# Nanobody mutations against a bacterial deaminase domain

The target is a bacterial CMP/dCMP-type deaminase domain-containing protein.

Target sequence: MNHFIELALEEARKGMLAGKGGPFGAAVVKDGQVLSIACNEVLYSQDPTAHAEILAIRRASELLRNYDLSGCIIYATGSPCPMCLAAIMWANIKTVYYSASLEEAEQIGFRDSMIYRHLRGEESILDMNQIKSGAVLALYEEYGKLGKAIY

Starting nanobody, numbered sequentially along the chain: QVQLVESGGGLVQAGGSLRLSCAASGRISSRWSMGWFRQAPGKEREFVAAILRKLDITYYADSVKGRFTISRDNAKNTVYLQMNSLKPEDTAVYYCAANSRPGLSIDEEKYDYWGQGTQVTVSS

Predicted complex (target, then binder):
Amino acid sequence: MNHFIELALEEARKGMLAGKGGPFGAAVVKDGQVLSIACNEVLYSQDPTAHAEILAIRRASELLRNYDLSGCIIYATGSPCPMCLAAIMWANIKTVYYSASLEEAEQIGFRDSMIYRHLRGEESILDMNQIKSGAVLALYEEYGKLGKAIY
Amino acid sequence: QVQLVESGGGLVQAGGSLRLSCAASGRISSRWSMGWFRQAPGKEREFVAAILRKLDITYYADSVKGRFTISRDNAKNTVYLQMNSLKPEDTAVYYCAANSRPGLSIDEEKYDYWGQGTQVTVSS
């Protein structure tokens, strides 16, 4: 078993047995150094976004004092859900290793398929409504004039 | 720079316990990992345990899992190695080391600060 997957699995087991959330773990690694390990903490925190990958990314960014995790690799016990995939992309992580497939996770009741169907236009989960605002557009122009980072 | 001072070594009978301490002085960060390596006579130095102090991430060599526990007191810049169920095979000089790059590694080449070592002798 891959060393970093083993670390993620051990963390997942500990978190699951402690009642923190589902049986999921993740590790973020750079240059062979482990920056973070996390498990699912949805039940612990009552936070629907507290997936292992999200927490691992946050902790790695805090350790490096950098939102940009370029050059890092993430190892996950299962295939990341769409939320976690987006977070991985926002972190500039290009390499993902995972063990269990989406289908294998779905067999124990964790189902991401409806989110994928929504994103593909096959199912409407969200009622999206636009409210146009000149003030919002002015705020965007104000940010542009500040010369701040685009991330 | 950083200085590491080990203490707590000594002679103990098989099955006994010892607690090693490593006090760090100088400019250190909790983002560093600290760890323990050991060297028995005539053998290469080997990894024992490490801790990434900020996130409390620990890692152990297979030979010591379940018997040794690494912990830290960040206020004192100190790490501890609690060694239980000691065996004659644990006899070695134990070195404390620090890795100034963020993250945890088991590779001794990643550790750039080292203590002078403390002798642990386990009699049968």

Nothing here is measured: all structures and effects on binding are computational predictions.

## 1. Leu52 to Val and Ile57 to Gln

Both residues lie in the binder's CDR2, where Leu52 rests on the target's helical Leu63 and Ile57 covers its strand residues Ser36 and Ile37. The variant is one to drop, since it is predicted to bind worse. It has no reliable pose to inspect. A shorter side chain at 52 and a polar one at 57 could each weaken hydrophobic packing, but this mutant cannot separate them.

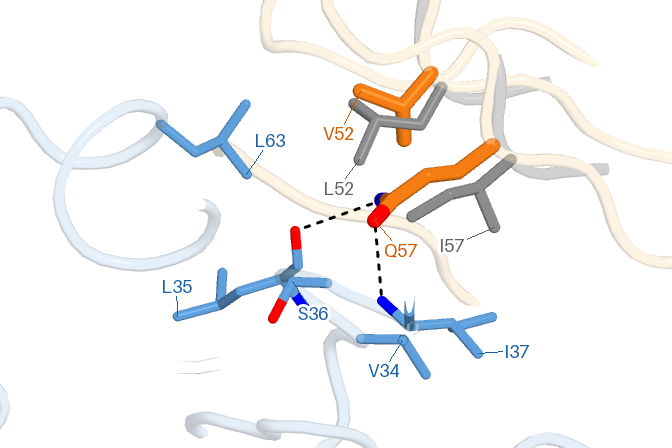
Leu52 to Val and Ile57 to Gln near target Ser36, Ile37 and Leu63, with old side chains gray, new ones orange and target residues blue. Only one of the repeated predictions is pictured each time, with dashes for its possible hydrogen bonds; a bond that most other predictions lack is treated as absent in the text.

## 2. Gly103 to Met

Gly103, in CDR3, only grazes the target's Gln33, Val34, Leu35 and Leu63. The Met variant's predicted grip is far looser than the parent's, and we discard it. Its placement is uncertain. I suspect the loop runs too close to the target for a side chain here, or needs a backbone conformation that glycine adopts easily.

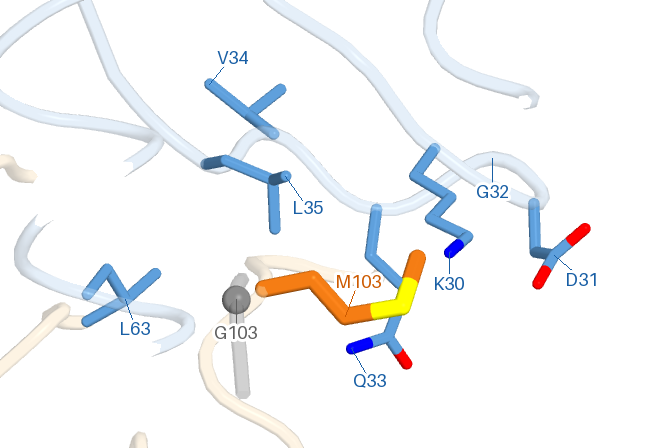
Gly103 to Met, overlaid on the parent's pose, near target Gln33, Val34, Leu35 and Leu63.

## 3. Leu52 to Asp and Asn99 to Leu

Leu52 contacts target Leu63, while Asn99 in CDR3 hydrogen-bonds to target Gln33. Within the binder, these changes sharply decrease computed affinity, so the parent stays. No convincing complex emerges. Either mutation could be responsible: Asp would put a charge against a hydrophobic side chain, and the Leu side chain cannot form Asn's hydrogen bond.

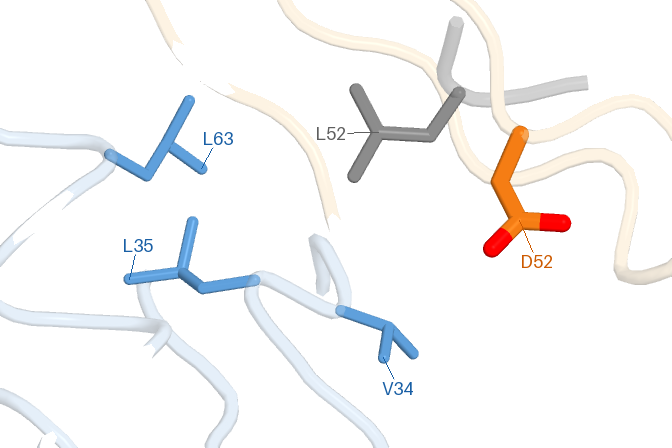
Leu52 to Asp near target Val34, Leu35 and Leu63.

## 4. Tyr59 to Phe and Arg101 to Thr

The binder's Tyr59, in CDR2, lies against target His3 and Leu7 and hydrogen-bonds to the histidine. Arg101 in CDR3 just brushes target Gln33. With both mutations, predicted affinity falls steeply, and neither is kept. The model cannot settle on a binding mode. Phe lacks the hydroxyl, but a β-branched Thr might reshape CDR3, so we cannot blame the missing hydrogen bond.

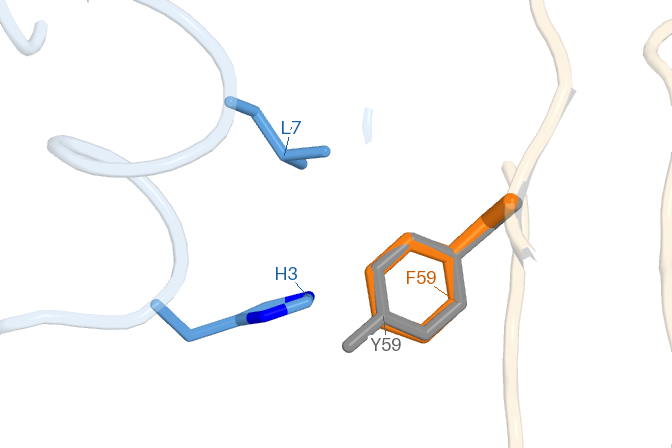
Tyr59 to Phe, overlaid on the parent's pose, beside target His3 and Leu7.

## 5. Arg31 to Gly

Arg31 in CDR1 hydrogen-bonds to the backbone of target Leu63 and leans on Leu63 and Arg65, bringing two positive charges close together. The Gly variant is a drop, with weaker predicted binding and no well-defined pose. Any relief from charge repulsion is perhaps outweighed by a more flexible loop and the absence of any side chain against Leu63.

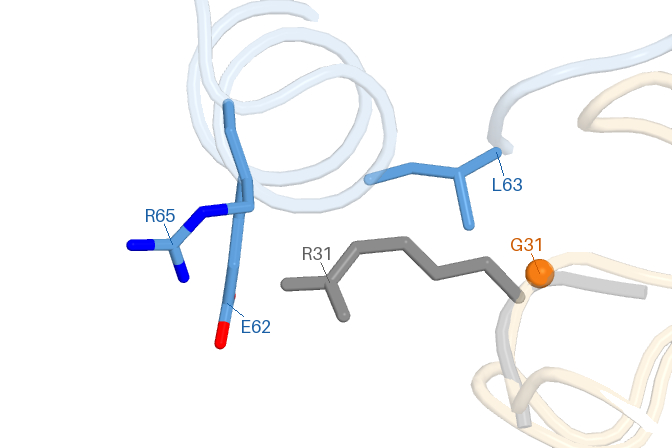
Arg31 to Gly near target Glu62, Leu63 and Arg65.

## 6. Arg31 to Trp and Lys54 to Asp

Arg31 meets target Leu63 and Arg65, and Lys54 in CDR2 forms a salt bridge with target Glu62. This variant's modelled grip is much looser, so we keep the parent. Without a trustworthy pose, we have only chemistry to go on: Asp would turn attraction to Glu62 into repulsion, and the bulky Trp may fit poorly too.

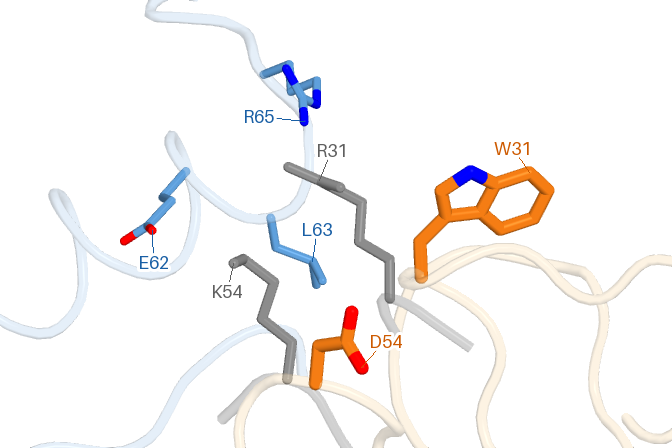
Arg31 to Trp and Lys54 to Asp near target Glu62, Leu63 and Arg65.

## 7. Arg31 to Glu and Leu52 to Arg

Both original residues touch target Leu63, and Arg31 also approaches target Arg65. Together the changes greatly decrease the binder's predicted affinity and are set aside. The docking is unresolved. Glu could in principle complement Arg65, but any benefit may be swamped by placing a long, charged Arg on the hydrophobic patch under position 52.

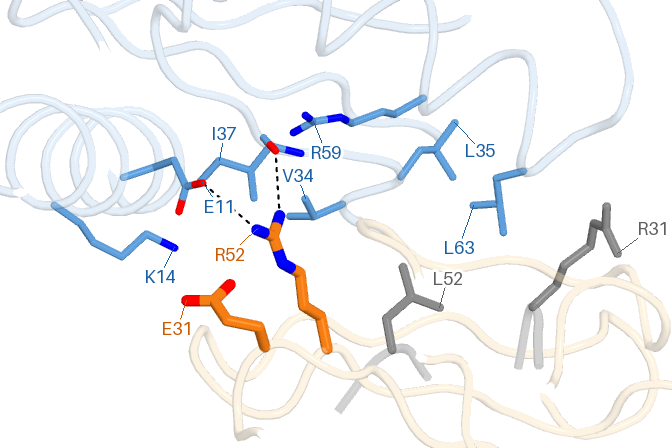
Arg31 to Glu and Leu52 to Arg, shown with target Val34, Leu35, Ile37, Arg59 and Leu63.

## 8. Ser30 to Asp and Leu55 to Tyr

Ser30 in CDR1 makes no persistent contact, and Leu55 in CDR2 rests on target Ser36. With these mutations, predicted affinity rises, and this mutant becomes the parent. Tyr55 reaches the target's helix, packing against Arg59 and Leu63 and hydrogen-bonding to Glu62 and the Arg59 backbone. Asp30 still has no steady partner. The tyrosine's combination of ring and hydroxyl is the likelier explanation, although neither mutation is tested alone.

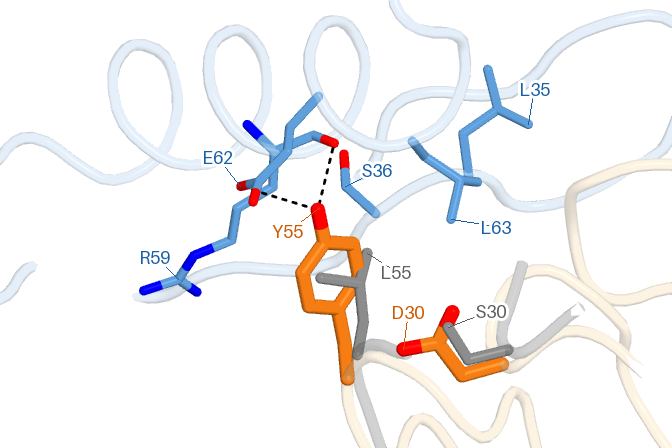
Ser30 to Asp and Leu55 to Tyr, shown with target Ser36, Arg59, Glu62 and Leu63.

## 9. Tyr55 to Phe and Arg101 to Gly

Tyr55 makes the helix contacts just described, and in this parent the Arg101 backbone hydrogen-bonds to target Gln33. The variant is predicted to bind worse, so we drop it. Phe55 stays on target Arg59 but loses both hydrogen bonds and the Leu63 contact. Gly101 has no lasting contact, and the binder's Lys110 loses its bond to the backbone of target Asp31. The missing hydroxyl and a looser CDR3 may both contribute.

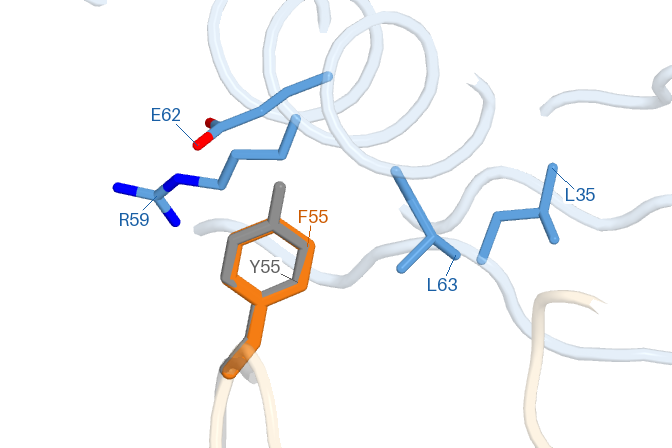
Tyr55 to Phe beside target Arg59, Glu62 and Leu63.

## 10. Arg101 to His and Pro102 to Thr

Both CDR3 residues bind target Gln33 through their backbones, and Pro102 also sits against target Leu63 and Leu64. The variant's computed grip is far looser, and the parent stands. Thr102 retains proline's contacts, but His101 only skims Gln33, and a salt bridge between binder Lys65 and target Glu10 disappears. These losses hardly explain so large an effect; giving up proline's rigidity may also matter.

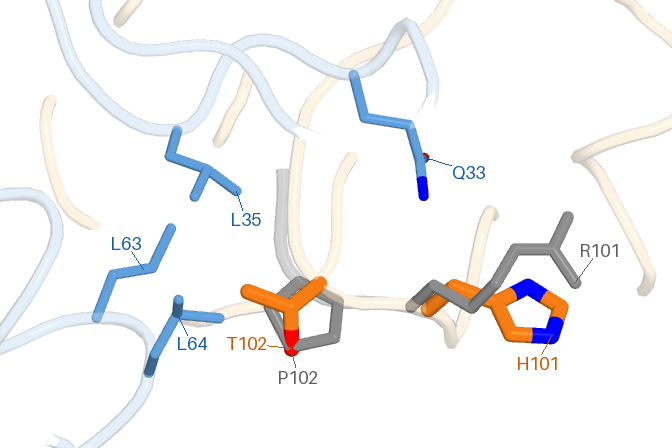
Arg101 to His and Pro102 to Thr near target Gln33, Leu63 and Leu64.

## 11. Leu104 to Asn

Leu104 in CDR3 makes a main-chain hydrogen bond with the backbone of Val34 in the target's strand. The change greatly decreases the binder's predicted affinity and is not kept. No dependable pose remains. Asn has the same backbone groups, so the side chain evidently matters, perhaps because a small polar group is worse at holding the strand pairing in place and shielding it from water.

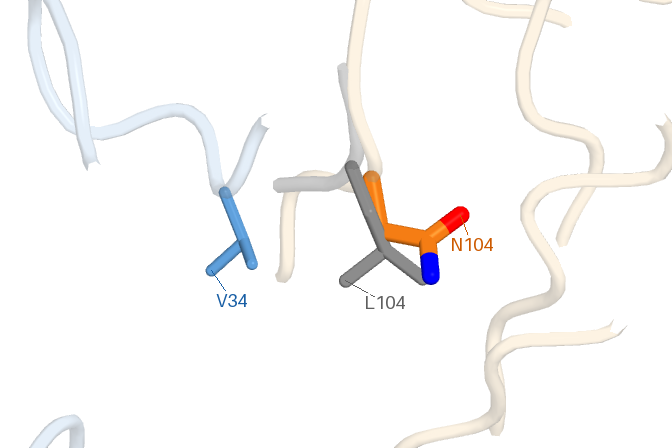
Leu104 to Asn, overlaid on the parent's pose, beside target Val34.

## 12. Tyr55 to Ile and Tyr59 to Arg

Tyr55 engages target Arg59, Glu62 and Leu63, while the binder's Tyr59 covers target His3 and Leu7. With both replaced, predicted affinity falls a long way, and we retain the tyrosines. The complex is poorly defined. Ile cannot supply the side-chain hydrogen bonds at 55, and Arg would bring a charge up against Leu7; either could be costly.

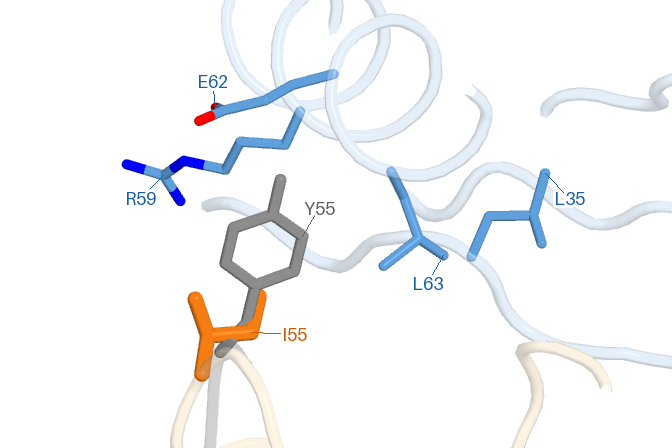
Tyr55 to Ile, overlaid on the parent's pose, near target Arg59, Glu62 and Leu63.

## 13. Leu104 to Ile

Leu104 again, whose contact is its backbone bond with target Val34. The Ile variant is a keeper: it is predicted to bind better and becomes the parent. The hydrogen bond survives, and the side chain now packs on Val34 too. Ile is hydrophobic and β-branched, which favors an extended backbone, so it probably suits this strand pairing on both counts.

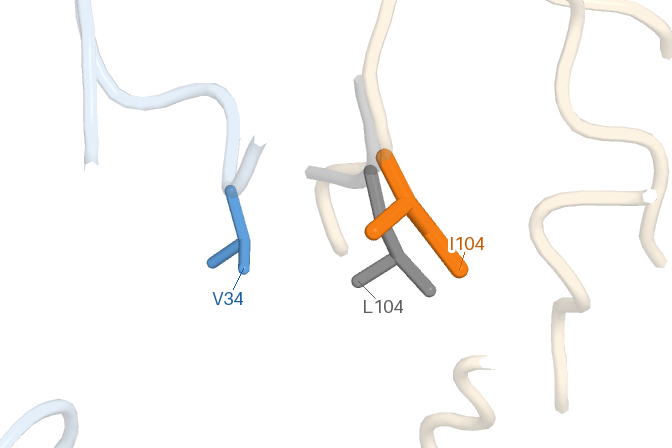
Leu104 to Ile beside target Val34.

## 14. Arg31 to Ser and Tyr59 to Phe

Arg31 packs on target Leu63 and bonds to its backbone, close to the like-charged Arg65. Tyr59 hydrogen-bonds to target His3 and touches His3, Leu7 and now Val34. The variant's predicted grip is tighter, and both mutations go forward.

Ser31 keeps contact with Leu63 without the nearby charge, and Phe59 packs on Leu7 and Val34. Two hydrogen bonds are gone, so neither seems essential. Less repulsion or a better hydrophobic fit could explain the gain. In hindsight, Thr101 is the stronger suspect in mutant 4, though the parent differs.

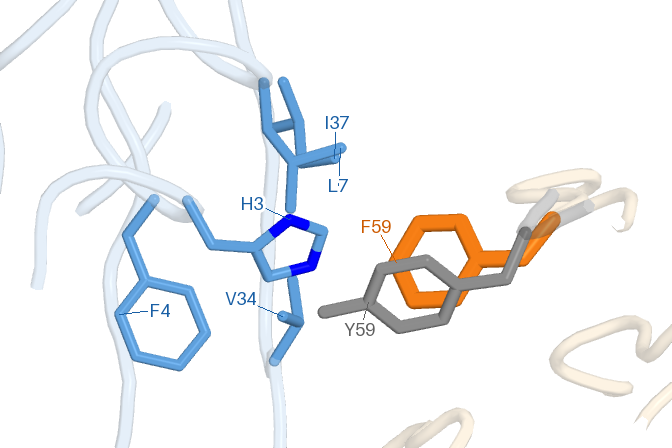
Tyr59 to Phe near target His3, Leu7 and Val34.

## 15. Ser31 to Arg and Ile106 to Phe

Ser31 touches target Leu63, while Ile106 in CDR3 has no consistent partner. These changes do not appreciably alter the binder's computed affinity, so the parent is unchanged. Arg31 regains its bond to the Leu63 backbone and its packing on target Arg65, along with the charge repulsion, and these may cancel. Phe106 reaches target His3.

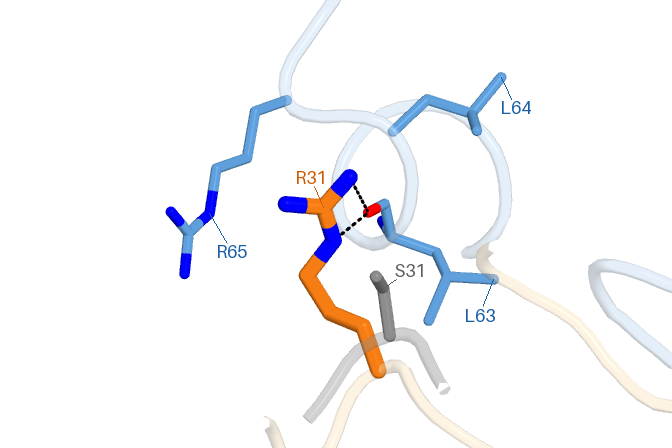
Ser31 to Arg near target Leu63, Leu64 and Arg65.

## 16. Lys54 to Ile and Pro102 to Leu

In this parent, Lys54 lies against target Glu62 and Leu63. Pro102 touches target Leu64 and bonds through its backbone to Gln33. With the two mutations, predicted affinity falls sharply, and both are rejected. The binder has no clear docking position. Ile removes a positive charge beside Glu62, while Leu frees a backbone that proline restrains, and either might be to blame.

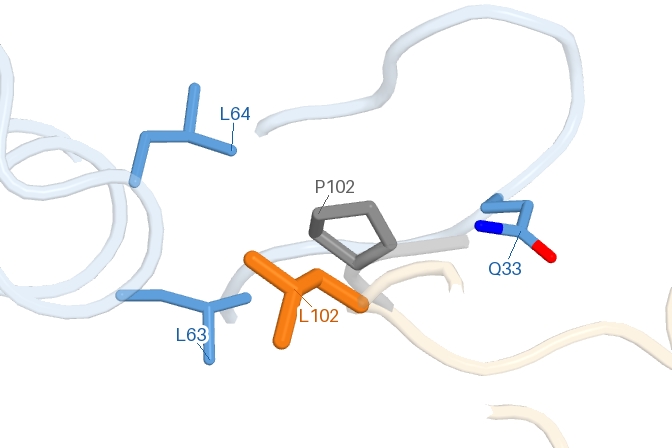
Pro102 to Leu near target Gln33, Leu63 and Leu64.

## 17. Gly103 to Asp

Gly103 lies in glancing contact with target Gln33, Val34, Leu35 and Leu63. The Asp variant is a clear drop, predicted to bind far worse, and its pose is unreliable. Since hydrophobic Met and charged Asp both do badly, the problem is probably having a side chain here at all.

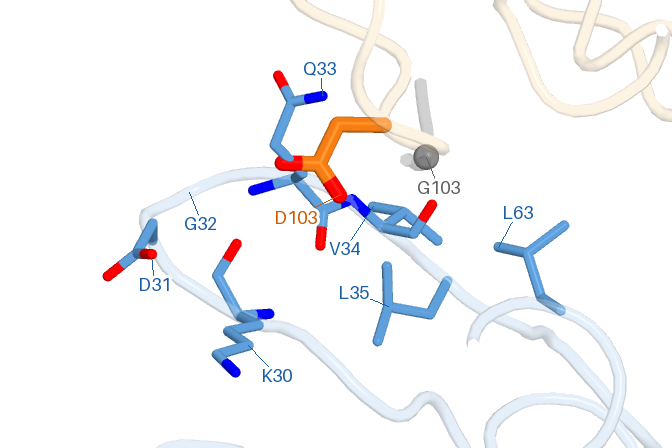
Gly103 to Asp, overlaid on the parent's pose, near target Gln33, Val34, Leu35 and Leu63.

## 18. Ile106 to Phe

Ile106, which makes no steady contact, now changes alone. The variant's predicted grip is essentially no tighter or looser, and Ile stays. Phe again reaches target His3, so an extra contact need not bring a gain. This also suggests that Arg31 is roughly neutral in mutant 15, pointing indirectly to Phe59 as the useful change in mutant 14.

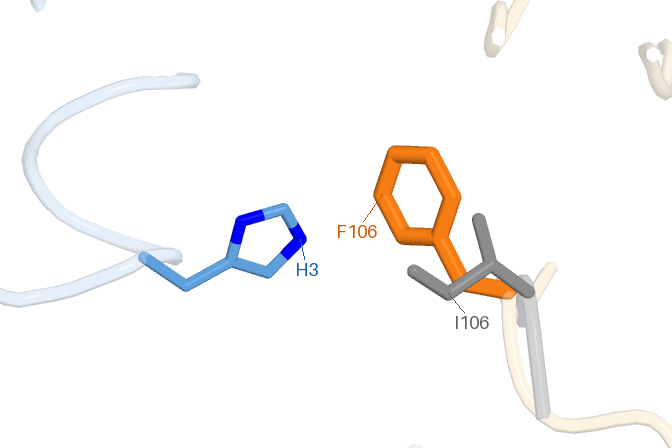
Ile106 to Phe beside target His3.

## What the target wants

The best design is mutant 14, which carries Ser30 to Asp, Arg31 to Ser, Leu55 to Tyr, Tyr59 to Phe and Leu104 to Ile. It has a confidently modelled interface and is predicted to bind far better than the starting nanobody.

Final sequence: QVQLVESGGGLVQAGGSLRLSCAASGRISDSWSMGWFRQAPGKEREFVAAILRKYDITFYADSVKGRFTISRDNAKNTVYLQMNSLKPEDTAVYYCAANSRPGISIDEEKYDYWGQGTQVTVSS

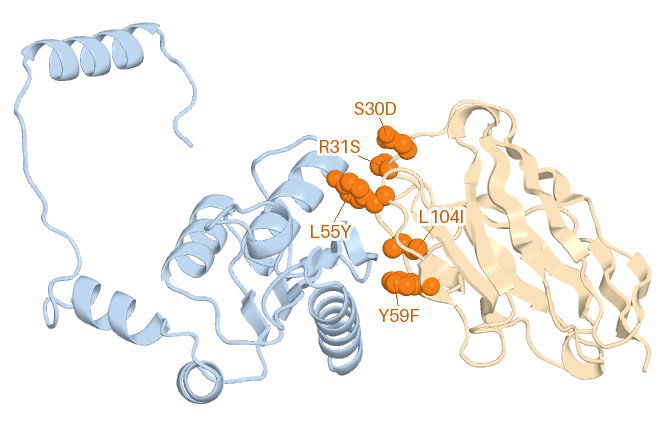
The final complex, with the target pale blue, the binder pale orange and side chains that differ from the start as orange spheres.

Along the target's strand, the predictions favor a CDR3 that pairs closely through its backbone. Single mutations give the firmest evidence: glycine at 103, and hydrophobic, β-branched Ile at 104 against target Val34. The binder's Asn99, Arg101 and Pro102 hydrogen-bond to target Gln33, and Lys110 to the Asp31 backbone.

In CDR2, they favor Tyr55, with its ring on the target's helix and its hydroxyl available to bond, and Lys54 beside target Glu62. Hydrophobic residues cover the rest: Leu52 on target Leu63, Ile57 on Ser36 and Ile37, and Phe59 on Leu7 and Val34. These preferences come from paired mutations and are less certain.

Binder position 31 accepts Ser or Arg, and 106 accepts Ile or Phe. The predictions argue against glycine at 31, a side chain at 103 and polar Asn at 104. More tentatively, they disfavor charge at 52, an acid at 54, and replacing Arg101 or Pro102.